A binder for this site has to satisfy two kinds of chemistry at once. The surface mixes acidic side chains and exposed backbone groups, which need polar partners once water is displaced, with aromatic and aliphatic patches that call for a close nonpolar fit. The target is a T6SS immunity protein Tdi1 domain-containing protein from Lysobacter capsici, and the starting design is a 69-residue minibinder that lays two helices against it.

Target sequence: MRMSLFKTFLERYGEPSPARKPDAAELTAAAKHLPDELIEFFRDHGVGQYENGLFRTVTPTWAKPLAEAWGEPRAADSIFLVDAFGSFIYRDGEENHLVNVWSDTRIELFPEVTDVFDAQLCDPGFLKNIMLRPAFRAASKRLGPLADDECFGFFPAIALGGDGSVESLRKVKVREHLALLAQL

Starting binder sequence: SKIERLQRRLERFDEDEKRLDELIERVYERNGGDISKFPAAFSRLDAAKRYMEVMREQYEARLKALEAE

The predicted pose of the binder on its target:
């Protein structure tokens, strides 16, 4: 049933754009912590942006500095998705976790990676309420697209008394943003 | 075991919800108890909390089903 894995996700989103094919070293490193079906998905479709950059698949090697900046050692070798606000998904053993950086919370996701992709990433409520798709669209219109090392961040941060408005969003360097939020 | 893993996940939900509740309370206090001043911040935090509750309910239902097995 390998061909049915990720089917809903692929029908909904297609291929990532822009995308890149991970090299063999990246895939070998990822295979130590991520399940085989996700490694095959990365090999077959690459990693890259979906929904004009609302979220993107990444390799753990590429994303390691983000885990370090946030101070989450359990994510250091297992981040496979980052959203437009710098939140990220990592796998710890048989469990998937979303680190929601603007609310300083961790959200437990479905334990099967294929269910994360086919159900949660395809759920309009998740996209609206957790990935903040309306705010992303408004910020992108006002500020333009994000570079690979950027995210949108509330300024001031909600944790510091920011009002959480779309107007308070700025483009920031994602690594620096995560390091700042982790100190709060 | 499957039951033990689900129990640990439910404990993590308790920790994570407590952190979010503490943030919501700080934001509420900064607004003098008036959520209408920063409706976007409260709406975003409340939506995150509701999603965590949905996930907790799914894990609780799964644990109950396995225990009844």
């Amino acid at each position: 049933m390998r061909m049915s894995l990720f089917k809903t996700f692929l029908e909904r989103y297609g291929e990532p754009s822009p995308a890149r094919k991970p090299d063999a070293a990246e895939l070998t490193a990822a295979a130590k912590h991520l399940p085989d079906e996700l490694i095959e998905f990365f090999r077959d479709h690459g990693v890259g942006q979906y929904e004009n950059g609302l979220f993107r698949t990444v390799t753990p090697t590429w994303a390691k500095p983000l885990a370090e900046a946030w101070g989450e050692p359990r994510a250091a070798d297992s981040i496979f998705l980052v959203d437009a606000f710098g939140s990220f998904i990592y796998r710890d053993g048989e469990e998937n976790h979303l680190v929601n950086v603007w609310s300083d919370t961790r959200i437990e996701l479905f334990p099967e990676v294929t269910d994360v992709f086919d159900a949660q990433l395809c759920d309009p409520g998740f996209l609206k309420n957790i990935m903040l798709r309306p705010a992303f669209r408004a910020a992108s219109k006002r500020l333009g697209p994000l570079a690979d090392d950027e995210c949108f961040g509330f300024f001031p941060a909600i944790a510091l008394g920011g009002d959480g408005s779309v107007e308070s969003l700025r483009k920031v360097k994602v690594r620096e943003h995560l390091a700042l939020l982790a100190q709060l | 075991s499957k039951i033990e893993r689900l129990q640990r996940r439910l404990e993590r939900f308790d920790e994570d919800e407590k952190r979010l509740d503490e943030l919501i309370e700080r934001v509420y206090e900064r607004n003098g108890g008036d959520i209408s001043k920063f409706p976007a911040a409260f709406s975003r935090l409340d939506a995150a909390k509701r999603y965590m509750e949905v996930m907790r309910e799914q894990y609780e239902a799964r644990l109950k089903a396995l225990e009844a097995e």

All the structures here are computer models, and the effects on binding are predicted from them rather than measured. Each variant is made from the reference, the best design so far, and compared with it.

## Variant 1: Ala40 to Gly

Binder Ala40, in the second helix, rests against target Gly164. Changing it to Gly is predicted to destabilize the complex. Gly40 only grazes target Asp163 and Gly164. Removing the methyl group probably costs both a little packing and some helix stability, since glycine makes the backbone more flexible. The reference keeps Ala40.

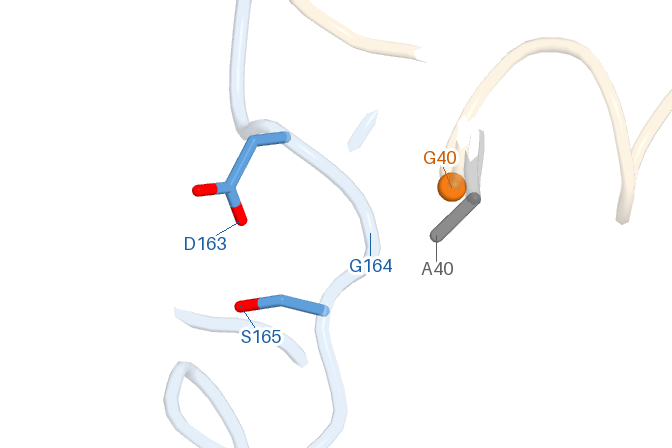
Ala40 to Gly near target Asp163, Gly164 and Ser165, with the old side chain gray, the new one orange and target residues blue. Throughout, dashed lines are the polar contacts of just the one model drawn; the description keeps to bonds found in a majority of the models.

## Variant 2: Leu23 to Phe

In the first helix, binder Leu23 packs against target Ser103 and Ala159. With Phe here, predicted affinity is higher, and this variant becomes the reference. The ring keeps those neighbors and also reaches target Asp104 and Ile158, so it likely covers this patch more fully. Nearby, binder Arg26 gains a salt bridge to target Asp104, and binder Val27 meets target Ile158.

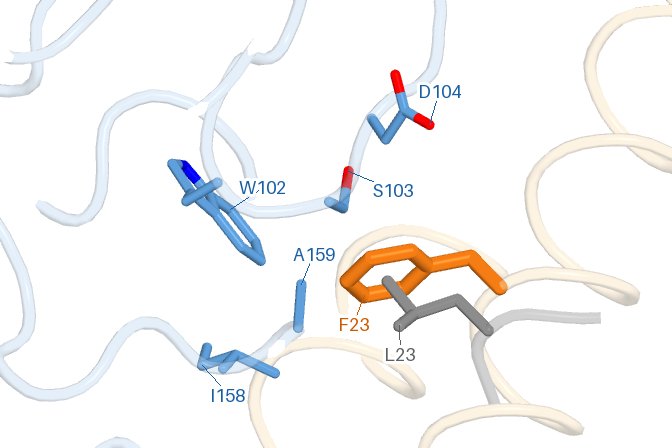
Leu23 to Phe, with target Trp102, Ser103, Asp104, Ile158 and Ala159.

## Variant 3: Phe13 to Tyr, Leu20 to Pro, Ala40 to Ser, Arg44 to Gln

Binder Phe13, Leu20 and Ala40 touch target Glu108, Thr105 and Gly164, respectively. Binder Arg44 lies against target Trp102 and Phe154 and hydrogen-bonds to the Gly164 backbone. Together, the changes are predicted to destabilize the complex severely, and all are dropped. The model cannot place this binder reliably, so there are no new contacts to interpret. Proline in mid-helix is a natural suspect, as is the loss of arginine's reach, but neither is tested alone.

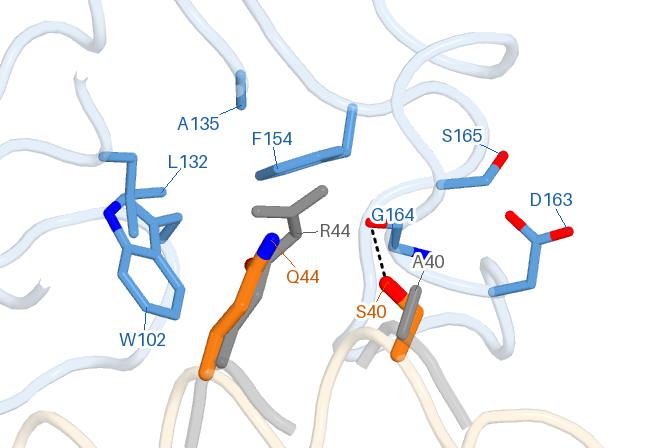
Arg44 to Gln and Ala40 to Ser, with target residues including Trp102, Phe154 and Gly164.

## Variant 4: Phe23 to Arg

Binder Phe23 spans target Ser103, Asp104, Ile158 and Ala159. Replacing it with Arg lowers predicted affinity, so Phe stays. Arg23 forms a salt bridge with target Asp104 but leaves the rest of the patch, while binder Arg26 loses its own bridge to that aspartate. The variant seems to give up nonpolar packing merely to swap one ion pair for another.

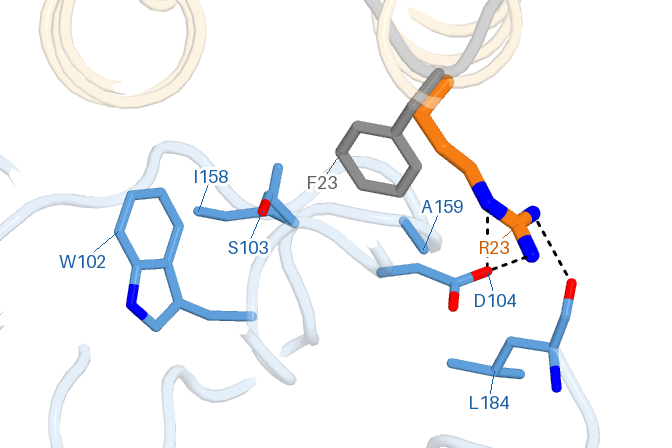
Phe23 to Arg, with target residues including Ser103, Asp104, Ile158 and Ala159.

## Variant 5: Leu20 to Asp, Tyr59 to Ala

Binder Leu20 sits against target Thr105. Binder Tyr59, in the second helix, packs on target Phe110 and hydrogen-bonds to the Leu109 backbone. Predicted affinity is much lower for this pair, and the reference stands. Asp20 still touches target Thr105, but Ala59 scarcely reaches Phe110. Either the missing ring or a carboxylate placed near an acidic surface could be responsible.

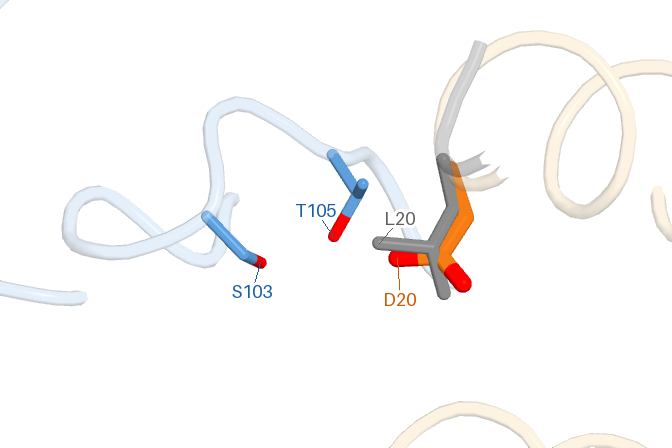
Leu20 to Asp, with target Ser103 and Thr105.

## Variant 6: Ala47 to Thr

Binder Ala47, midway along the second helix, contacts target Asn129. This small change is predicted to destabilize the complex greatly and is discarded. Thr47 touches the same asparagine, and the contacts do not account for so large an effect. One possibility is that threonine, which branches right next to the backbone, sits poorly at this point in the helix.

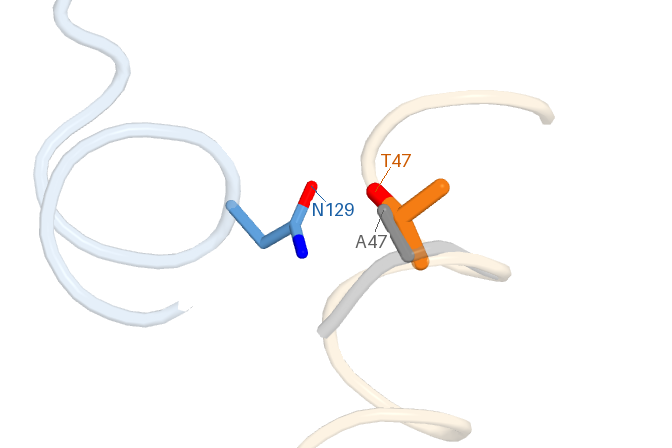
Ala47 to Thr beside target Asn129.

## Variant 7: Phe38 to Asn, Ala41 to Leu

Binder Phe38, in the loop between the helices, rests on target Asp163. Binder Ala41 touches target Ile158 and makes a backbone-to-backbone hydrogen bond with Asp163. The double change gives lower predicted affinity and is not kept. Asn38 hydrogen-bonds to the target Asp163 backbone, while Leu41 still touches Ile158 but loses its backbone bond. A larger side chain at 41 may hold the two main chains apart, though the effects cannot be separated here.

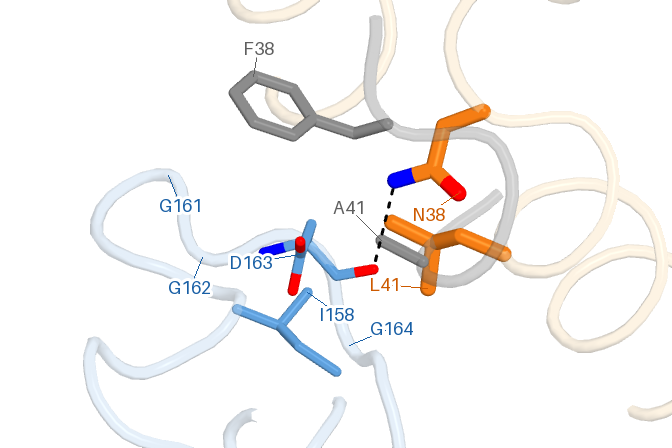
Ala41 to Leu and Phe38 to Asn, with target Ile158 and Gly161 through Gly164.

## Variant 8: Arg30 to Lys

Late in the first helix, binder Arg30 lies along target Leu160 and Gly161 and hydrogen-bonds to the Ala159 backbone. Lys leaves predicted affinity essentially unchanged, so the reference retains Arg. Lys30 packs against target Ala159 and Leu160 without the hydrogen bond, which suggests that this bond adds little that a long side chain cannot make up.

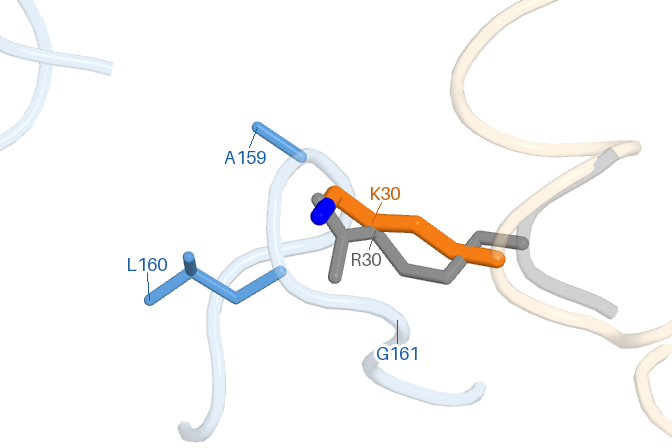
Arg30 to Lys, with target Ala159, Leu160 and Gly161.

## Variant 9: Ala41 to Val, Gln58 to Leu

Binder Ala41 sits against target Ile158, its backbone bonded to that of Asp163, whereas binder Gln58 only brushes target Phe110. A large destabilization is predicted, and neither change is carried forward. No dependable arrangement of the complex emerges. Both variants that enlarge position 41 fare poorly, which hints at a tight space, but each includes a second change.

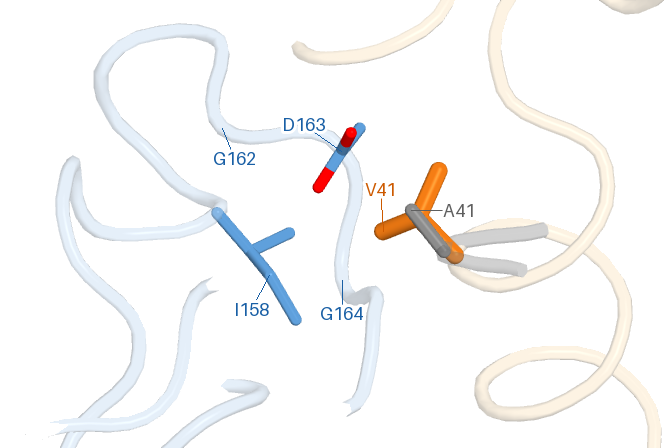
Ala41 to Val, with target Ile158, Gly162, Asp163 and Gly164.

## Variant 10: Phe13 to Lys

The ring of binder Phe13, in the first helix, lies against target Glu108. Lys is predicted to stabilize the complex, making this the new reference. Lys13 hydrogen-bonds to the target Glu108 backbone, and binder Arg9 gains a salt bridge to that glutamate. A flexible, positive side chain plausibly suits this acidic strand better than a nonpolar ring does.

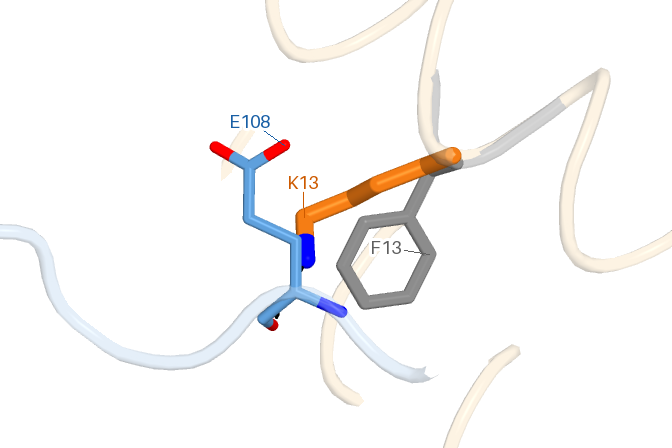
Phe13 to Lys beside target Glu108.

## Variant 11: Arg26 to Glu

Binder Arg26, in the first helix, forms a salt bridge with target Asp104. Reversing its charge makes predicted affinity much lower, so Arg remains. Glu26 finds no lasting partner on the target. The change probably costs twice, removing an attraction and introducing repulsion from the aspartate.

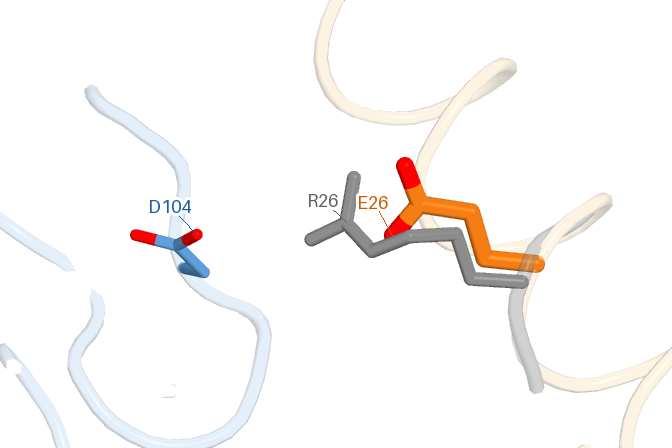
Arg26 to Glu near target Asp104.

## Variant 12: Leu20 to Glu

Binder Leu20 contacts target Thr105, and this time it changes alone. Glu is predicted to destabilize the complex, and the reference is unchanged. Glu20 still touches the threonine, while binder Arg12 loses its salt bridge to target Glu108 and pairs with Asp92 instead. As with Asp20, negative charge may be unwelcome this close to target Asp104, and it replaces a nonpolar contact.

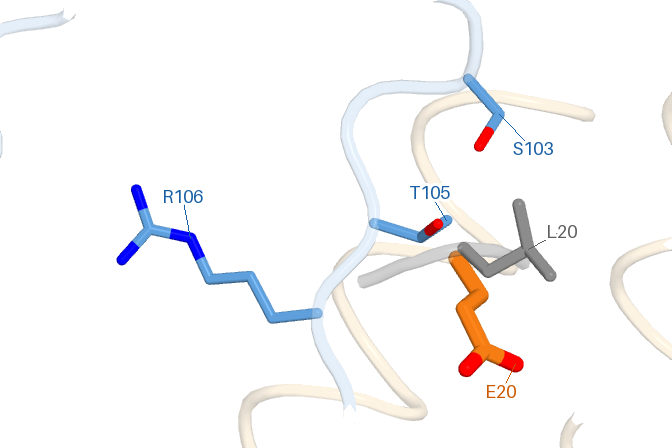
Leu20 to Glu, with target Ser103, Thr105 and Arg106.

## Variant 13: Arg9 to Ser, Phe38 to Asn

Binder Arg9 makes salt bridges to target Glu95 and Glu108 and touches Pro111, while binder Phe38 rests on target Asp163. Predicted affinity is higher, and both changes enter the reference. Ser9 hydrogen-bonds to target Glu108, and Asn38 stays against Asp163. Binder Arg5 gains a salt bridge to target Glu94, and binder Asp16 bonds to the Glu108 backbone, so the first helix may be settling differently.

Neither change can be credited alone. Still, Asn38 appears in this gain as well as in variant 7, which casts more suspicion on Leu41 for that earlier loss.

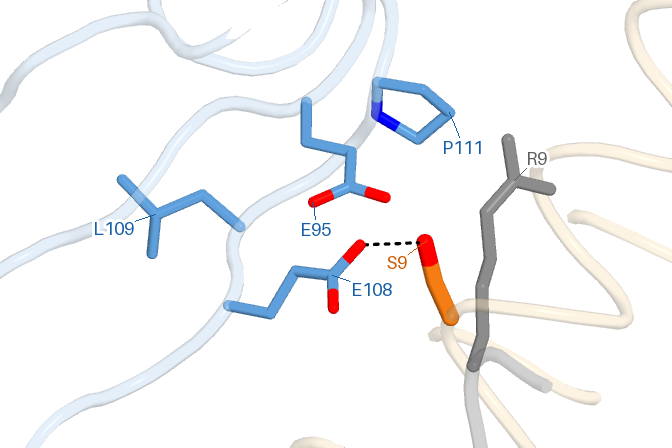
Arg9 to Ser, with target Glu95, Glu108, Leu109 and Pro111.

## Variant 14: Asp16 to Gln, Ala48 to Val, Met55 to Leu, Tyr59 to Phe

Binder Asp16 touches target Ile107 and bonds to the Glu108 backbone. Binder Ala48 hardly reaches target Trp102, Asn129 and Ile130, and binder Met55 lies on target Ile107. Binder Tyr59 packs against target Leu109 and Phe110, hydrogen-bonding to Gln120 and to the backbone from Glu108 to Phe110.

The combination is predicted to stabilize the complex and becomes the reference. Gln16 keeps the backbone bond and lies along target Arg106, Ile107 and Glu108. Val48 packs against target Trp102 and Ile130, Leu55 moves onto Phe110, and Phe59 retains the ring contacts without the hydrogen bonds. Fuller nonpolar packing and one less negative charge are plausible reasons, but the individual contributions are unknown.

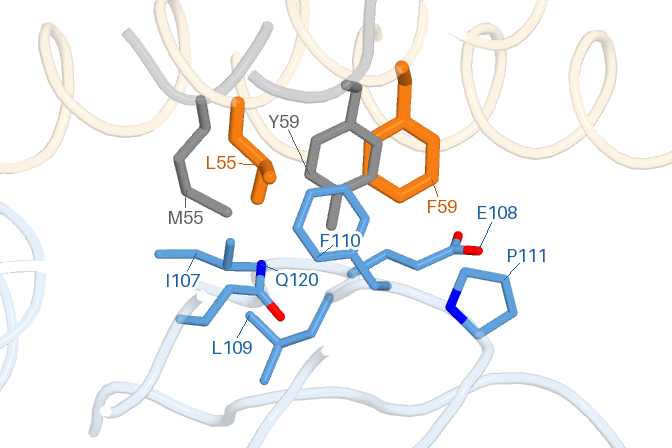
Tyr59 to Phe and Met55 to Leu, with target Ile107 through Pro111 and Gln120.

## Variant 15: Ala47 to Tyr

Binder Ala47 still faces target Asn129. Tyr has no appreciable effect on predicted affinity, and Ala is retained. The ring touches the same asparagine and gains no other partner. Bulk alone is therefore unlikely to explain the Thr47 result; branching near the backbone fits better, although the reference has changed in between.

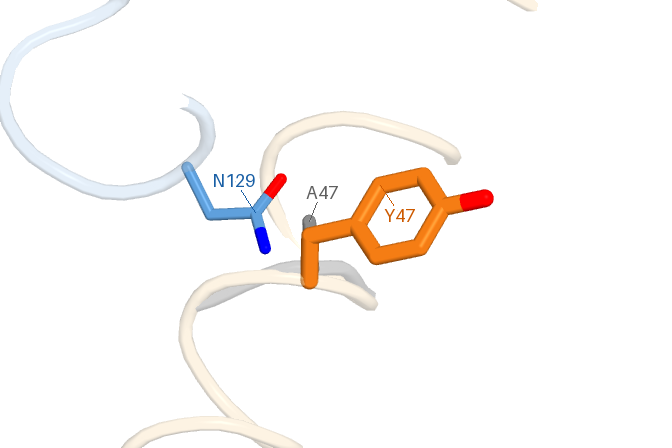
Ala47 to Tyr beside target Asn129.

## Variant 16: Ala40 to Lys

Binder Ala40 now only skims target Asp163, Gly164 and Ser165. With Lys in its place, the predicted stability of the complex is about the same, so the reference holds. Lys40 rests on target Gly164 and forms no salt bridge with Asp163. Read alongside Gly40, this suggests that the position benefits from a helix-friendly side chain but gains little from length or charge.

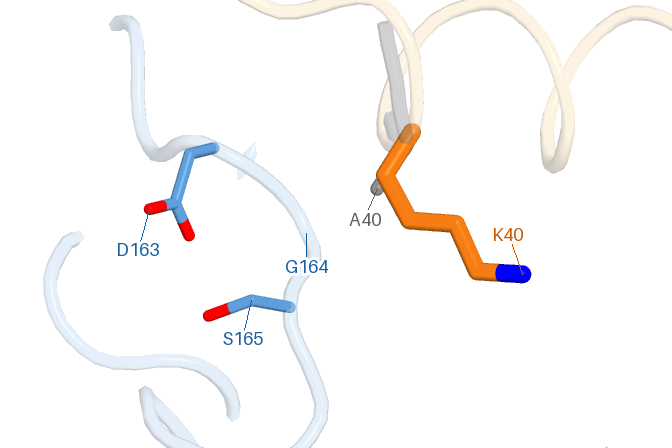
Ala40 to Lys, with target Asp163, Gly164 and Ser165.

## The final design

Variant 14 is the best design overall, with a confidently modelled interface and much higher predicted affinity than the start. It carries Arg9 to Ser, Phe13 to Lys, Asp16 to Gln, Leu23 to Phe, Phe38 to Asn, Ala48 to Val, Met55 to Leu and Tyr59 to Phe.

Final binder sequence: SKIERLQRSLERKDEQEKRLDEFIERVYERNGGDISKNPAAFSRLDAVKRYMEVLREQFEARLKALEAE

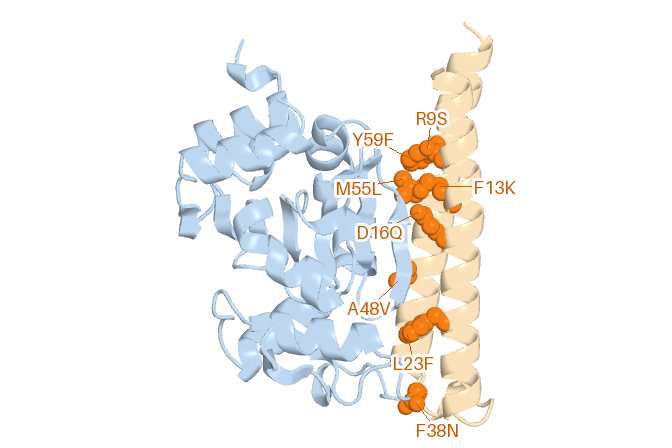
The final complex, with the target pale blue, the binder pale orange and the side chains that differ from the start as orange spheres.

## What the target favors

Along the first helix, the predictions favor positive or neutral polar side chains facing the target's acidic groups. Binder Arg19 and Arg26 pair with target Asp104, while binder Ser9, Arg12, Lys13 and Gln16 gather around target Glu108. At binder position 23, an aromatic ring covering target Ser103, Ile158 and Ala159 does better than Leu or Arg. Single changes directly support Lys13, Phe23 and Arg26.

Along the second helix, the favored design is largely nonpolar. Binder Val48 and Tyr51 cover target Ile130, binder Met52 meets target Ile107, and binder Leu55 and Phe59 meet target Phe110. Binder Arg44 lies against target Trp102 and Phe154, and a small residue at binder position 41 appears to let the backbone bond to target Asp163. These preferences rest on modelled contacts and combined changes, so they are less certain.

Binder positions 30, 40 and 47 accept some substitutions without predicted gain. The predictions argue against acidic residues at 20 and 26, Gly at 40 and Thr at 47 and, more tentatively, against proline within the first helix, enlarging 41 or removing the ring at 59.